Mutations in a minibinder designed against a Bacillales disulfide oxidoreductase

The target is a disulfide oxidoreductase from Bacillales, possibly one domain of the full protein.

Target sequence: MSQTIIEVYGAEQLCASCVNLPSSTETYDWIQAAIGRTFETEDIAFSYVDIHKPLKEAERSFAQRILNDEYYYPVVLVNGKVVGEGNPRLKSIYKALEDAGIERIRDDRR

Starting binder sequence: GEEEKKKIAKEVLEEESSKAYKKVSKKKDKKKRLLLYEGINLVRSDPEDIAETFAFAEEDKNEELLEILKEIAKKLKEKLN

Folding the sequences together gives this model.
Amino acid sequence: MSQTIIEVYGAEQLCASCVNLPSSTETYDWIQAAIGRTFETEDIAFSYVDIHKPLKEAERSFAQRILNDEYYYPVVLVNGKVVGEGNPRLKSIYKALEDAGIERIRDDRR
Amino acid sequence: GEEEKKKIAKEVLEEESSKAYKKVSKKKDKKKRLLLYEGINLVRSDPEDIAETFAFAEEDKNEELLEILKEIAKKLKEKLN
């Protein structure tokens, strides 16, 4: 298995101070679009987890940490490691993908 | 000094990105919103990324992103003088 897992944990509710920021699902959407433009995605799996409705025990555990204010949602994980929170930075996500061995879409035969 | 300039630049980028997100969040065209979010988030990482983001916007002929980037560059110049 060489599948790289990208998870976004989020919630539908926005706080008052977040009204100008992308929602959790919008963050999930633009991250997927950005990665799809930049990287080969054959070996990437994307997953969105609603922190109030986790389906798996591992998701429930991490969602609870977010509900306990350990992180600010949306939270982005690559292979279980947090790489961004709140308004995640694209370059941090890209670095994590490169570190996981995911190839960029380029003519340079990386 | 140099550390203070980096702090100011990050603050400007966060503030201007927030304003840009507000404008973008109101757009009905999902494809256009996603392209704009992508460009805004590219430049927010580091002021040096603004040149790369201009190239991205020019290649796609994305006039709205270009206007956002021009405003960010203007504010950076004003605050870092």

All structures and outcomes described here are computed predictions, and none is measured.

Introduced into the starting binder, Lys30Tyr is a predicted improvement for binding. Lys30, on helix 2, forms a salt bridge with target Asp29. Tyrosine hydrogen-bonds to the same aspartate and also lies against both it and target Glu26, so the ring probably helps by covering more surface while retaining a polar link. Elsewhere, binder Ser25 meets target Asn20, and binder Asn41 gains hydrogen bonds to the backbone of target Pro88 and Leu90. This design becomes the baseline.

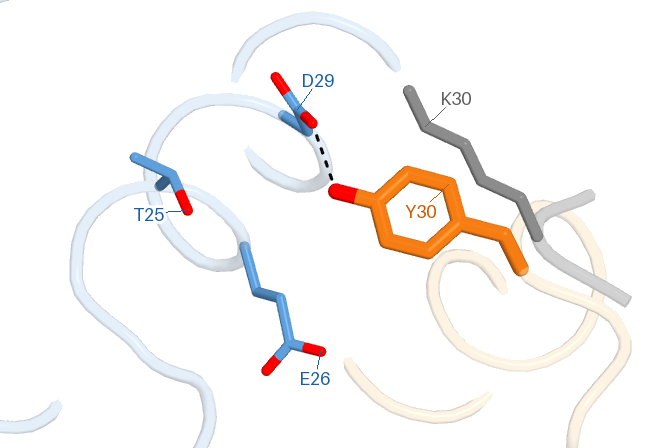
Lys30Tyr beside target Thr25, Glu26 and Asp29, with the old side chain in gray, the new one in orange and target residues in blue. Only one of the repeated predictions is pictured each time, with dashes for its possible hydrogen bonds; the description keeps to bonds found in a majority of the models.

For Glu38Gln/Asp49Thr, the predicted call is worse than the baseline. On helix 2, Gln38 gives up a salt bridge to target Arg37 and rests against target Trp30, Ala33 and Ala34, while binder Glu59 takes over the arginine. On helix 3, Thr49 loses the aspartate's salt bridge to target Lys91. The Asn41 hydrogen bonds disappear too, as does the contact between binder Leu42 and target Leu90. A looser fit along this stretch may be the cost, but neither mutation is isolated. Both are dropped.

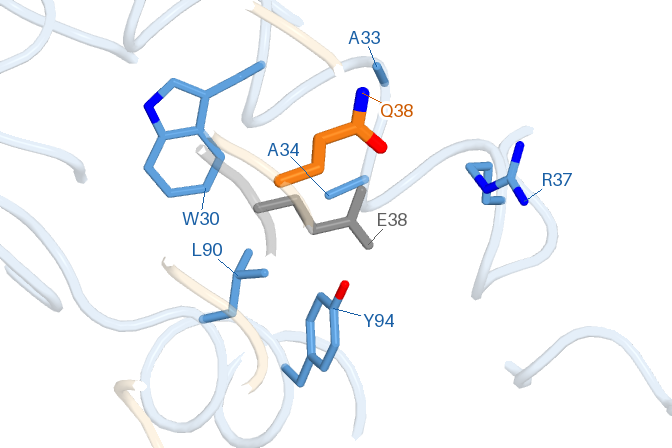
Glu38Gln with target Trp30, Ala33, Ala34, Arg37, Leu90 and Tyr94.

Modelled affinity following Lys22His/Leu42Trp turns out about unchanged. His22, on helix 1, keeps the contact with target Asn20 and adds a hydrogen bond to it. Trp42, on helix 2, extends beyond target Leu90 to Lys91 and Tyr94. These gains may be offset as binder Ser25 parts from target Asn20 and binder Phe56 from target Arg37. The baseline stands.

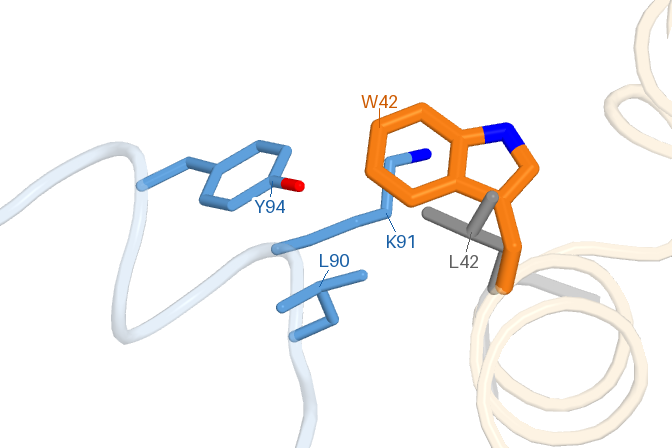
Leu42Trp with target Leu90, Lys91 and Tyr94.

Added to the baseline, Ser18Leu/Ser45Asp is a computed improvement for binding. Ser45, in the loop after helix 2, only grazes target Arg89. Aspartate forms a salt bridge with that arginine and a hydrogen bond to the backbone of target Lys91, whose side chain now pairs with binder Asp46. An acidic loop plausibly suits this basic patch, even though the Asn41 hydrogen bonds are lost. On helix 1, position 18 goes from no stable contact to a marginal one with target Leu21, although leucine could also stabilize the helix. Both mutations are carried forward.

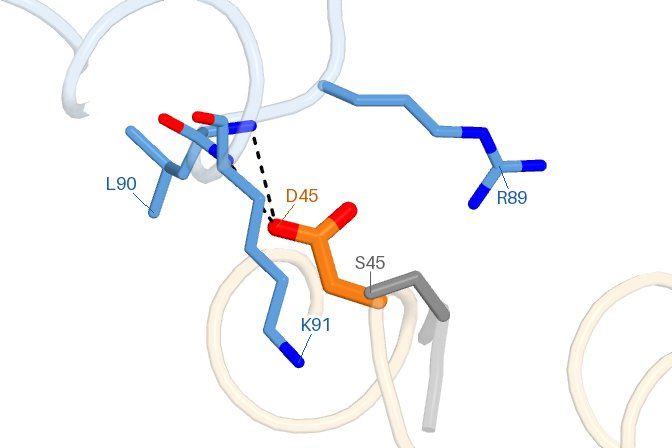
Ser45Asp with target Arg89, Leu90 and Lys91, the old binder superimposed on the new pose.

For Asp45Pro/Phe56Asn, the computed call is far worse. Pro45 still touches target Arg89 but cannot supply the aspartate's salt bridge or hydrogen bond, and binder Asp46 loses its pairing with target Lys91. On helix 3, the small, polar Asn56 no longer covers target Arg37 as the phenyl ring does. Either loss could account for the decline, and the design is set aside.

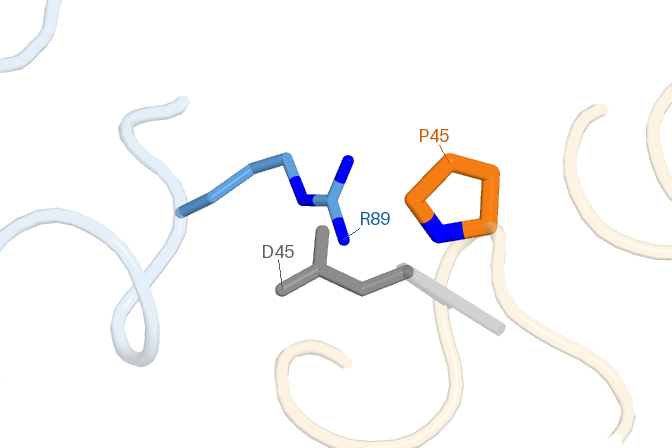
Asp45Pro with target Arg89, the old binder superimposed on the new pose.

Predicted affinity following Leu34Glu/Glu38His turns out much lower. Leu34, on helix 2, lies against target Asp29, and glutamate brings a negative charge beside that carboxylate. His38 stays on target Ala33 and Ala34 but loses both packing and a salt bridge with Arg37. Repulsion at position 34 is a likely contributor, though the histidine may share the cost. Neither mutation is kept.

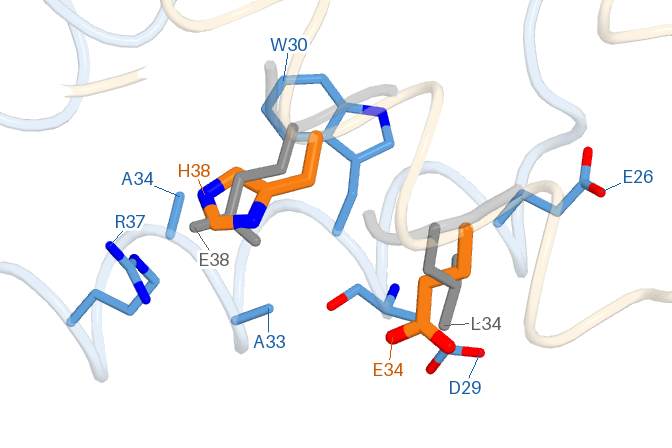
Leu34Glu and Glu38His with target Glu26, Asp29, Trp30, Ala33, Ala34 and Arg37.

Introduced into the baseline, Leu34Glu/Asp60His is a large predicted setback for binding. Glu34 touches target Trp30 but again sits close to Asp29. On helix 3, His60 turns a glancing contact with target Arg37 into a hydrogen bond, which does not rescue the design. Two steep declines sharing Leu34Glu suggest that this acidic surface disfavors another acid. The baseline is retained.

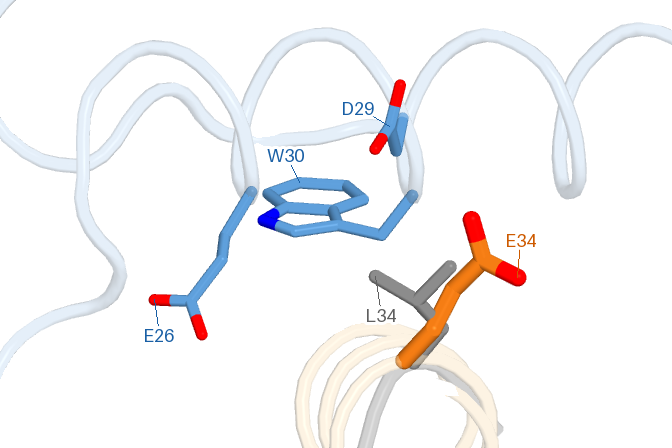
Leu34Glu with target Glu26, Asp29 and Trp30.

For Tyr21Phe/Arg44Gln, the modelled call is no real difference. Phe21, on helix 1, remains against target Leu21 and Pro22 but, lacking the hydroxyl, loses the hydrogen bond to Asn87. At the end of helix 2, Gln44 replaces the arginine's bonds to the backbone of target Asn87 and Pro88 with a hydrogen bond to Asn87, and removes a positive charge near target Arg89. Binder Asn41 regains its hydrogen bonds, while binder Glu14 and Asp46 lose their salt bridges. The changes appear to balance, and neither mutation is adopted.

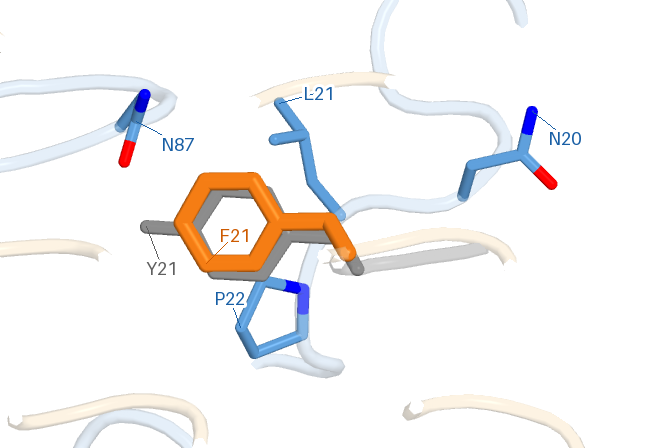
Tyr21Phe with target Asn20, Leu21, Pro22 and Asn87.

Computed affinity following Glu38Met/Glu59Arg turns out higher. Met38 covers target Ala33, Ala34 and Arg37 as glutamate does, but without the salt bridge. A nonpolar chain may better match the two alanines and the aliphatic stem of the arginine. On helix 3, Glu59 has no lasting contact, and Arg59 brings a like charge near target Arg37, which does not explain a gain. The pair enters the baseline together.

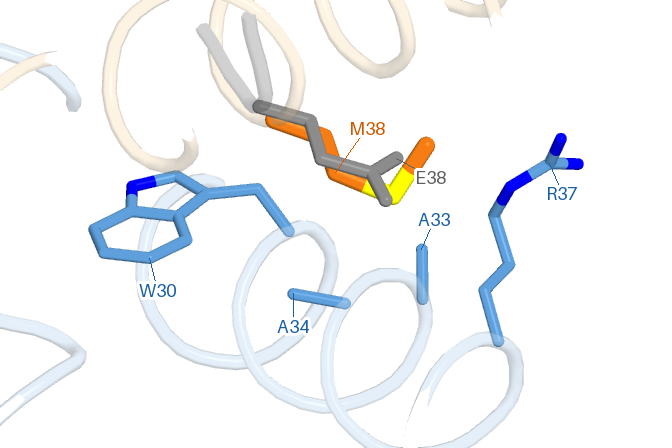
Glu38Met with target Trp30, Ala33, Ala34 and Arg37.

For Asn41Phe/Asp45Tyr, the predicted call is far worse. The binder cannot be placed reliably, so only the old contacts offer clues. Asn41, on helix 2, fits against target Trp30 and Leu90, where a phenyl ring may be too bulky. Tyr45 removes the charge that pairs with target Arg89. Both mutations are discarded.

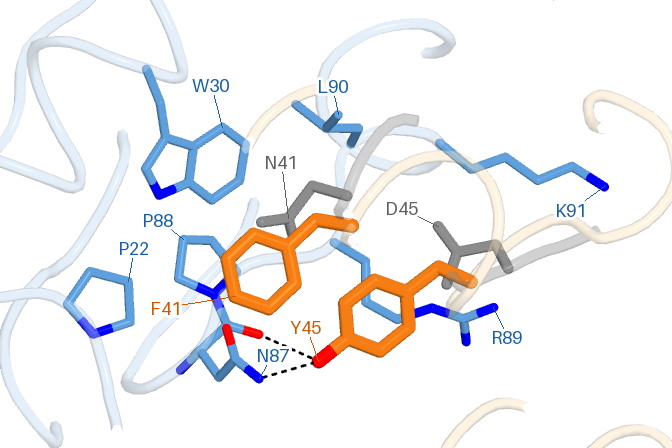
Asn41Phe and Asp45Tyr with target residues including Trp30, Arg89, Leu90 and Lys91.

Placed in the baseline, Leu34Arg/Arg44Lys is a major setback for modelled binding, and the new contacts are uncertain. Leu34 rests on target Asp29 and Trp30. Although arginine could complement the aspartate, designs with either charge here fare poorly, suggesting a preference for nonpolar packing. Lys44 may also keep the repulsion with target Arg89 without reproducing the arginine's hydrogen bonds. The baseline is unchanged.

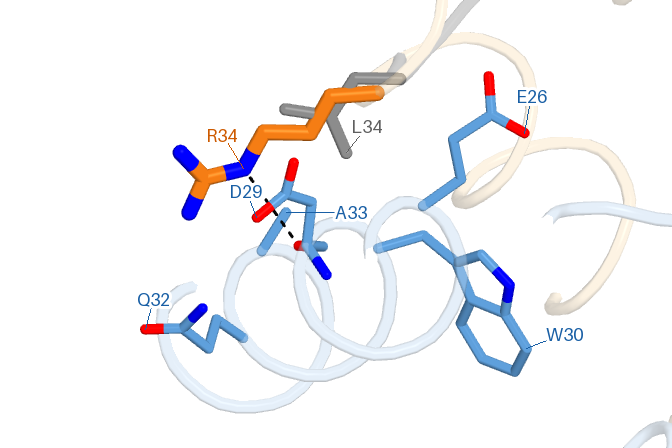
Leu34Arg with target Glu26, Asp29, Trp30, Gln32 and Ala33.

Expected affinity following Ser25Asn/Arg33Ile turns out much lower, with no dependable arrangement of the complex. Ser25, on helix 1, contacts target Asn20, and Arg33, on helix 2, forms a salt bridge with target Glu26. Isoleucine cannot replace that pairing, which is a plausible cause, although an effect of Asn25 cannot be excluded. Neither is carried forward.

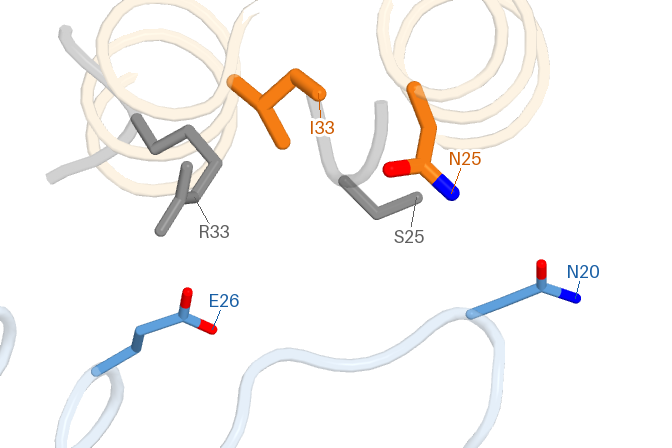
Ser25Asn and Arg33Ile with target Asn20 and Glu26.

For Leu42Gly/Glu52Ala, the computed call is far worse, and the binder's position is unresolved. Glycine removes the side chain that meets target Leu90 and may destabilize helix 2. Alanine removes the helix 3 carboxylate that pairs with target Arg110. The two effects cannot be separated, and the design is dropped.

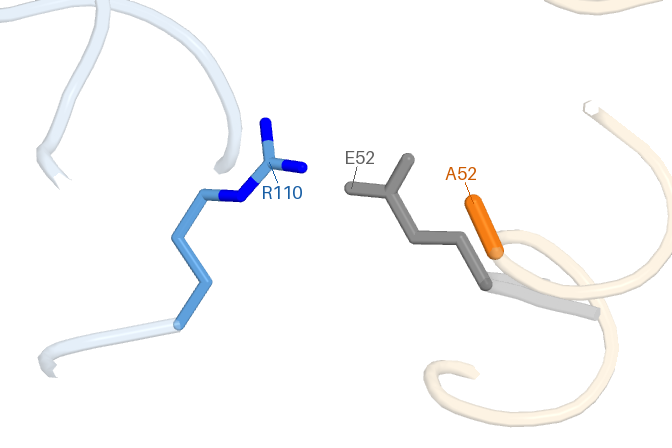
Glu52Ala with target Arg110, the variant superimposed on the earlier design's pose.

Introduced alone, Arg44Gln is a neutral change for predicted binding. Glutamine again exchanges bonds to the backbone of target Asn87 and Pro88 for a hydrogen bond to Asn87, while staying against Arg89. Binder Asn41 recovers its bonds to the target backbone, and binder Glu14 loses its salt bridge with target Arg89. Arginine thus appears replaceable here, but with no gain it stays in the baseline.

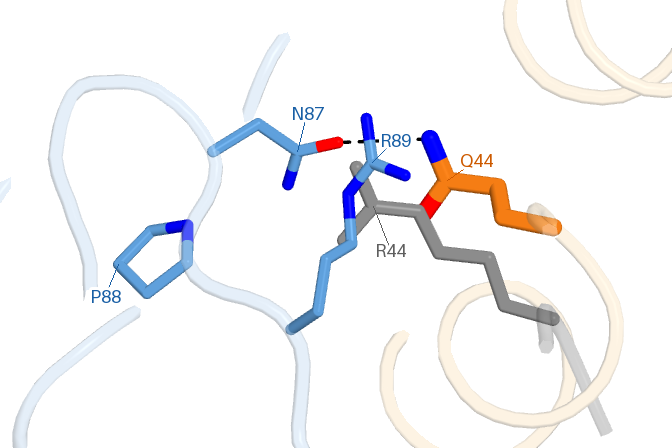
Arg44Gln with target Asn87, Pro88 and Arg89.

Modelled affinity following Tyr21Glu/Leu42Pro turns out much lower, and no trustworthy binding geometry emerges. Glutamate substitutes a charge for the ring that lies on target Leu21, Pro22 and Asn87. Proline replaces the leucine facing target Leu90 and is likely to distort helix 2. Either could be responsible, and neither is kept.

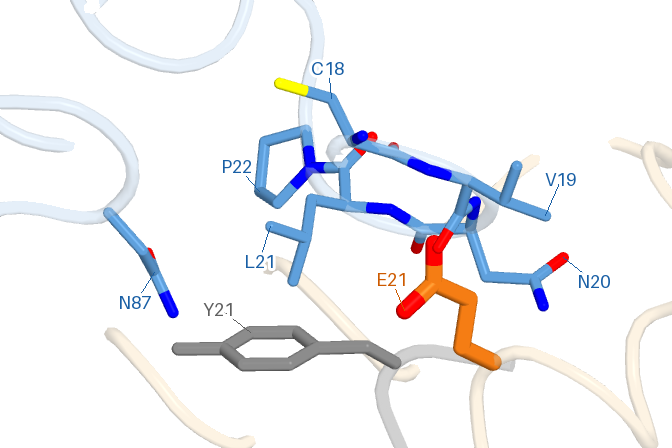
Tyr21Glu with target residues including Leu21, Pro22 and Asn87, the variant superimposed on the earlier design's pose.

Made in the baseline, Tyr21Ala is a neutral change for computed binding. Alanine loses the ring's packing and its hydrogen bond to target Asn87, and only brushes target Asn20. Binder Arg44 gains a hydrogen bond to Asn87, which may compensate. Despite its contacts, the tyrosine seems dispensable, so loss of the ring alone is unlikely to explain the preceding result. Tyr21 is retained.

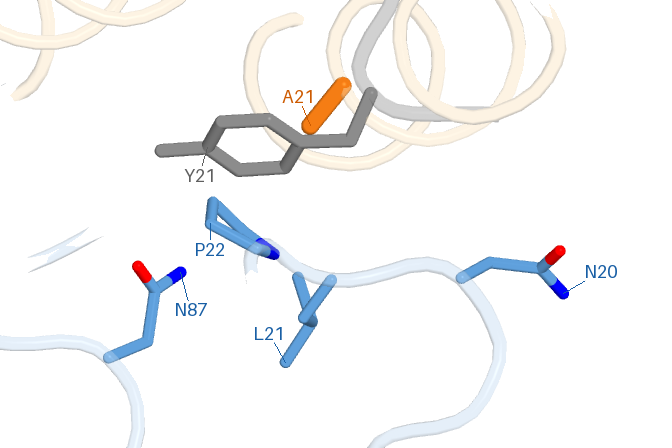
Tyr21Ala with target Asn20, Leu21, Pro22 and Asn87.

For Ser25Lys/Glu48Lys, the predicted call is better. Lys25 preserves the contact with target Asn20 and reaches farther, hydrogen-bonding to the backbone of target Leu21 and forming a salt bridge with Glu26. Position 48, on helix 3, has no persistent target contact before or after, and binder Asp49 loses its salt bridge to target Lys91. The contacts point to Lys25 as the likelier contributor, though it is not tested alone. Both mutations are kept.

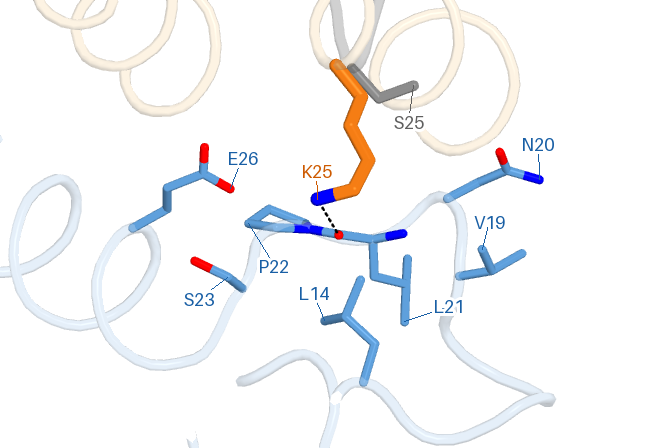
Ser25Lys with target residues including Asn20, Leu21 and Glu26.

The best design carries Ser18Leu/Ser25Lys/Lys30Tyr/Glu38Met/Ser45Asp/Glu48Lys/Glu59Arg. It is predicted to bind far better than the starting binder, and its interface is modelled with confidence.

Final binder sequence: GEEEKKKIAKEVLEEESLKAYKKVKKKKDYKKRLLLYMGINLVRDDPKDIAETFAFAERDKNEELLEILKEIAKKLKEKLN

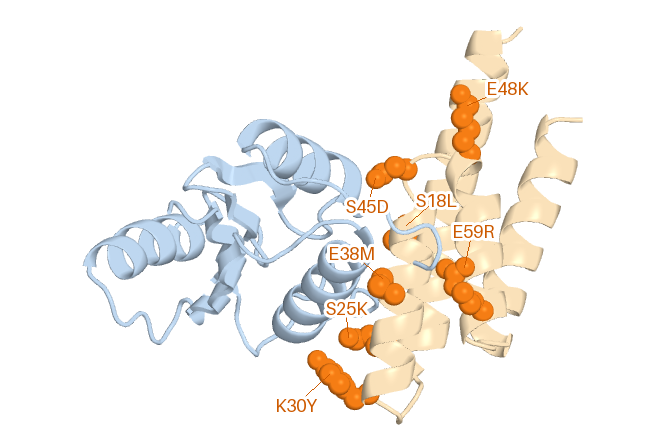
The final complex, with the target in pale blue, the binder in pale orange and side chains that differ from the start as orange spheres.

The predictions favor a binder that lays helix 2 across the target's nonpolar surface and matches the charges on either side. Near target Glu26 and Asp29, they favor long basic side chains at binder positions 25 and 33 and tyrosine at 30, the only gain traced to a single mutation. Around target Trp30, Ala33, Ala34 and Leu90, they favor nonpolar residues at binder positions 34, 38 and 42, alongside binder Tyr37, which is never varied, and a compact Asn41. Target Arg89 and Lys91 suit an aspartate at binder position 45, while binder Glu52 and Phe56 engage target Arg110 and Arg37, respectively. Binder position 21 tolerates phenylalanine or alanine, and 44 tolerates glutamine.

The predictions most consistently disfavor a charge at binder position 34, glycine or proline at 42, and replacement of Asp45 with proline or tyrosine. Designs that enlarge Asn41, put glutamate at 21, or remove Arg33, Glu52 or Phe56 also fare poorly. All of these cautions rest on paired mutations, so the cost of each individual change remains an inference.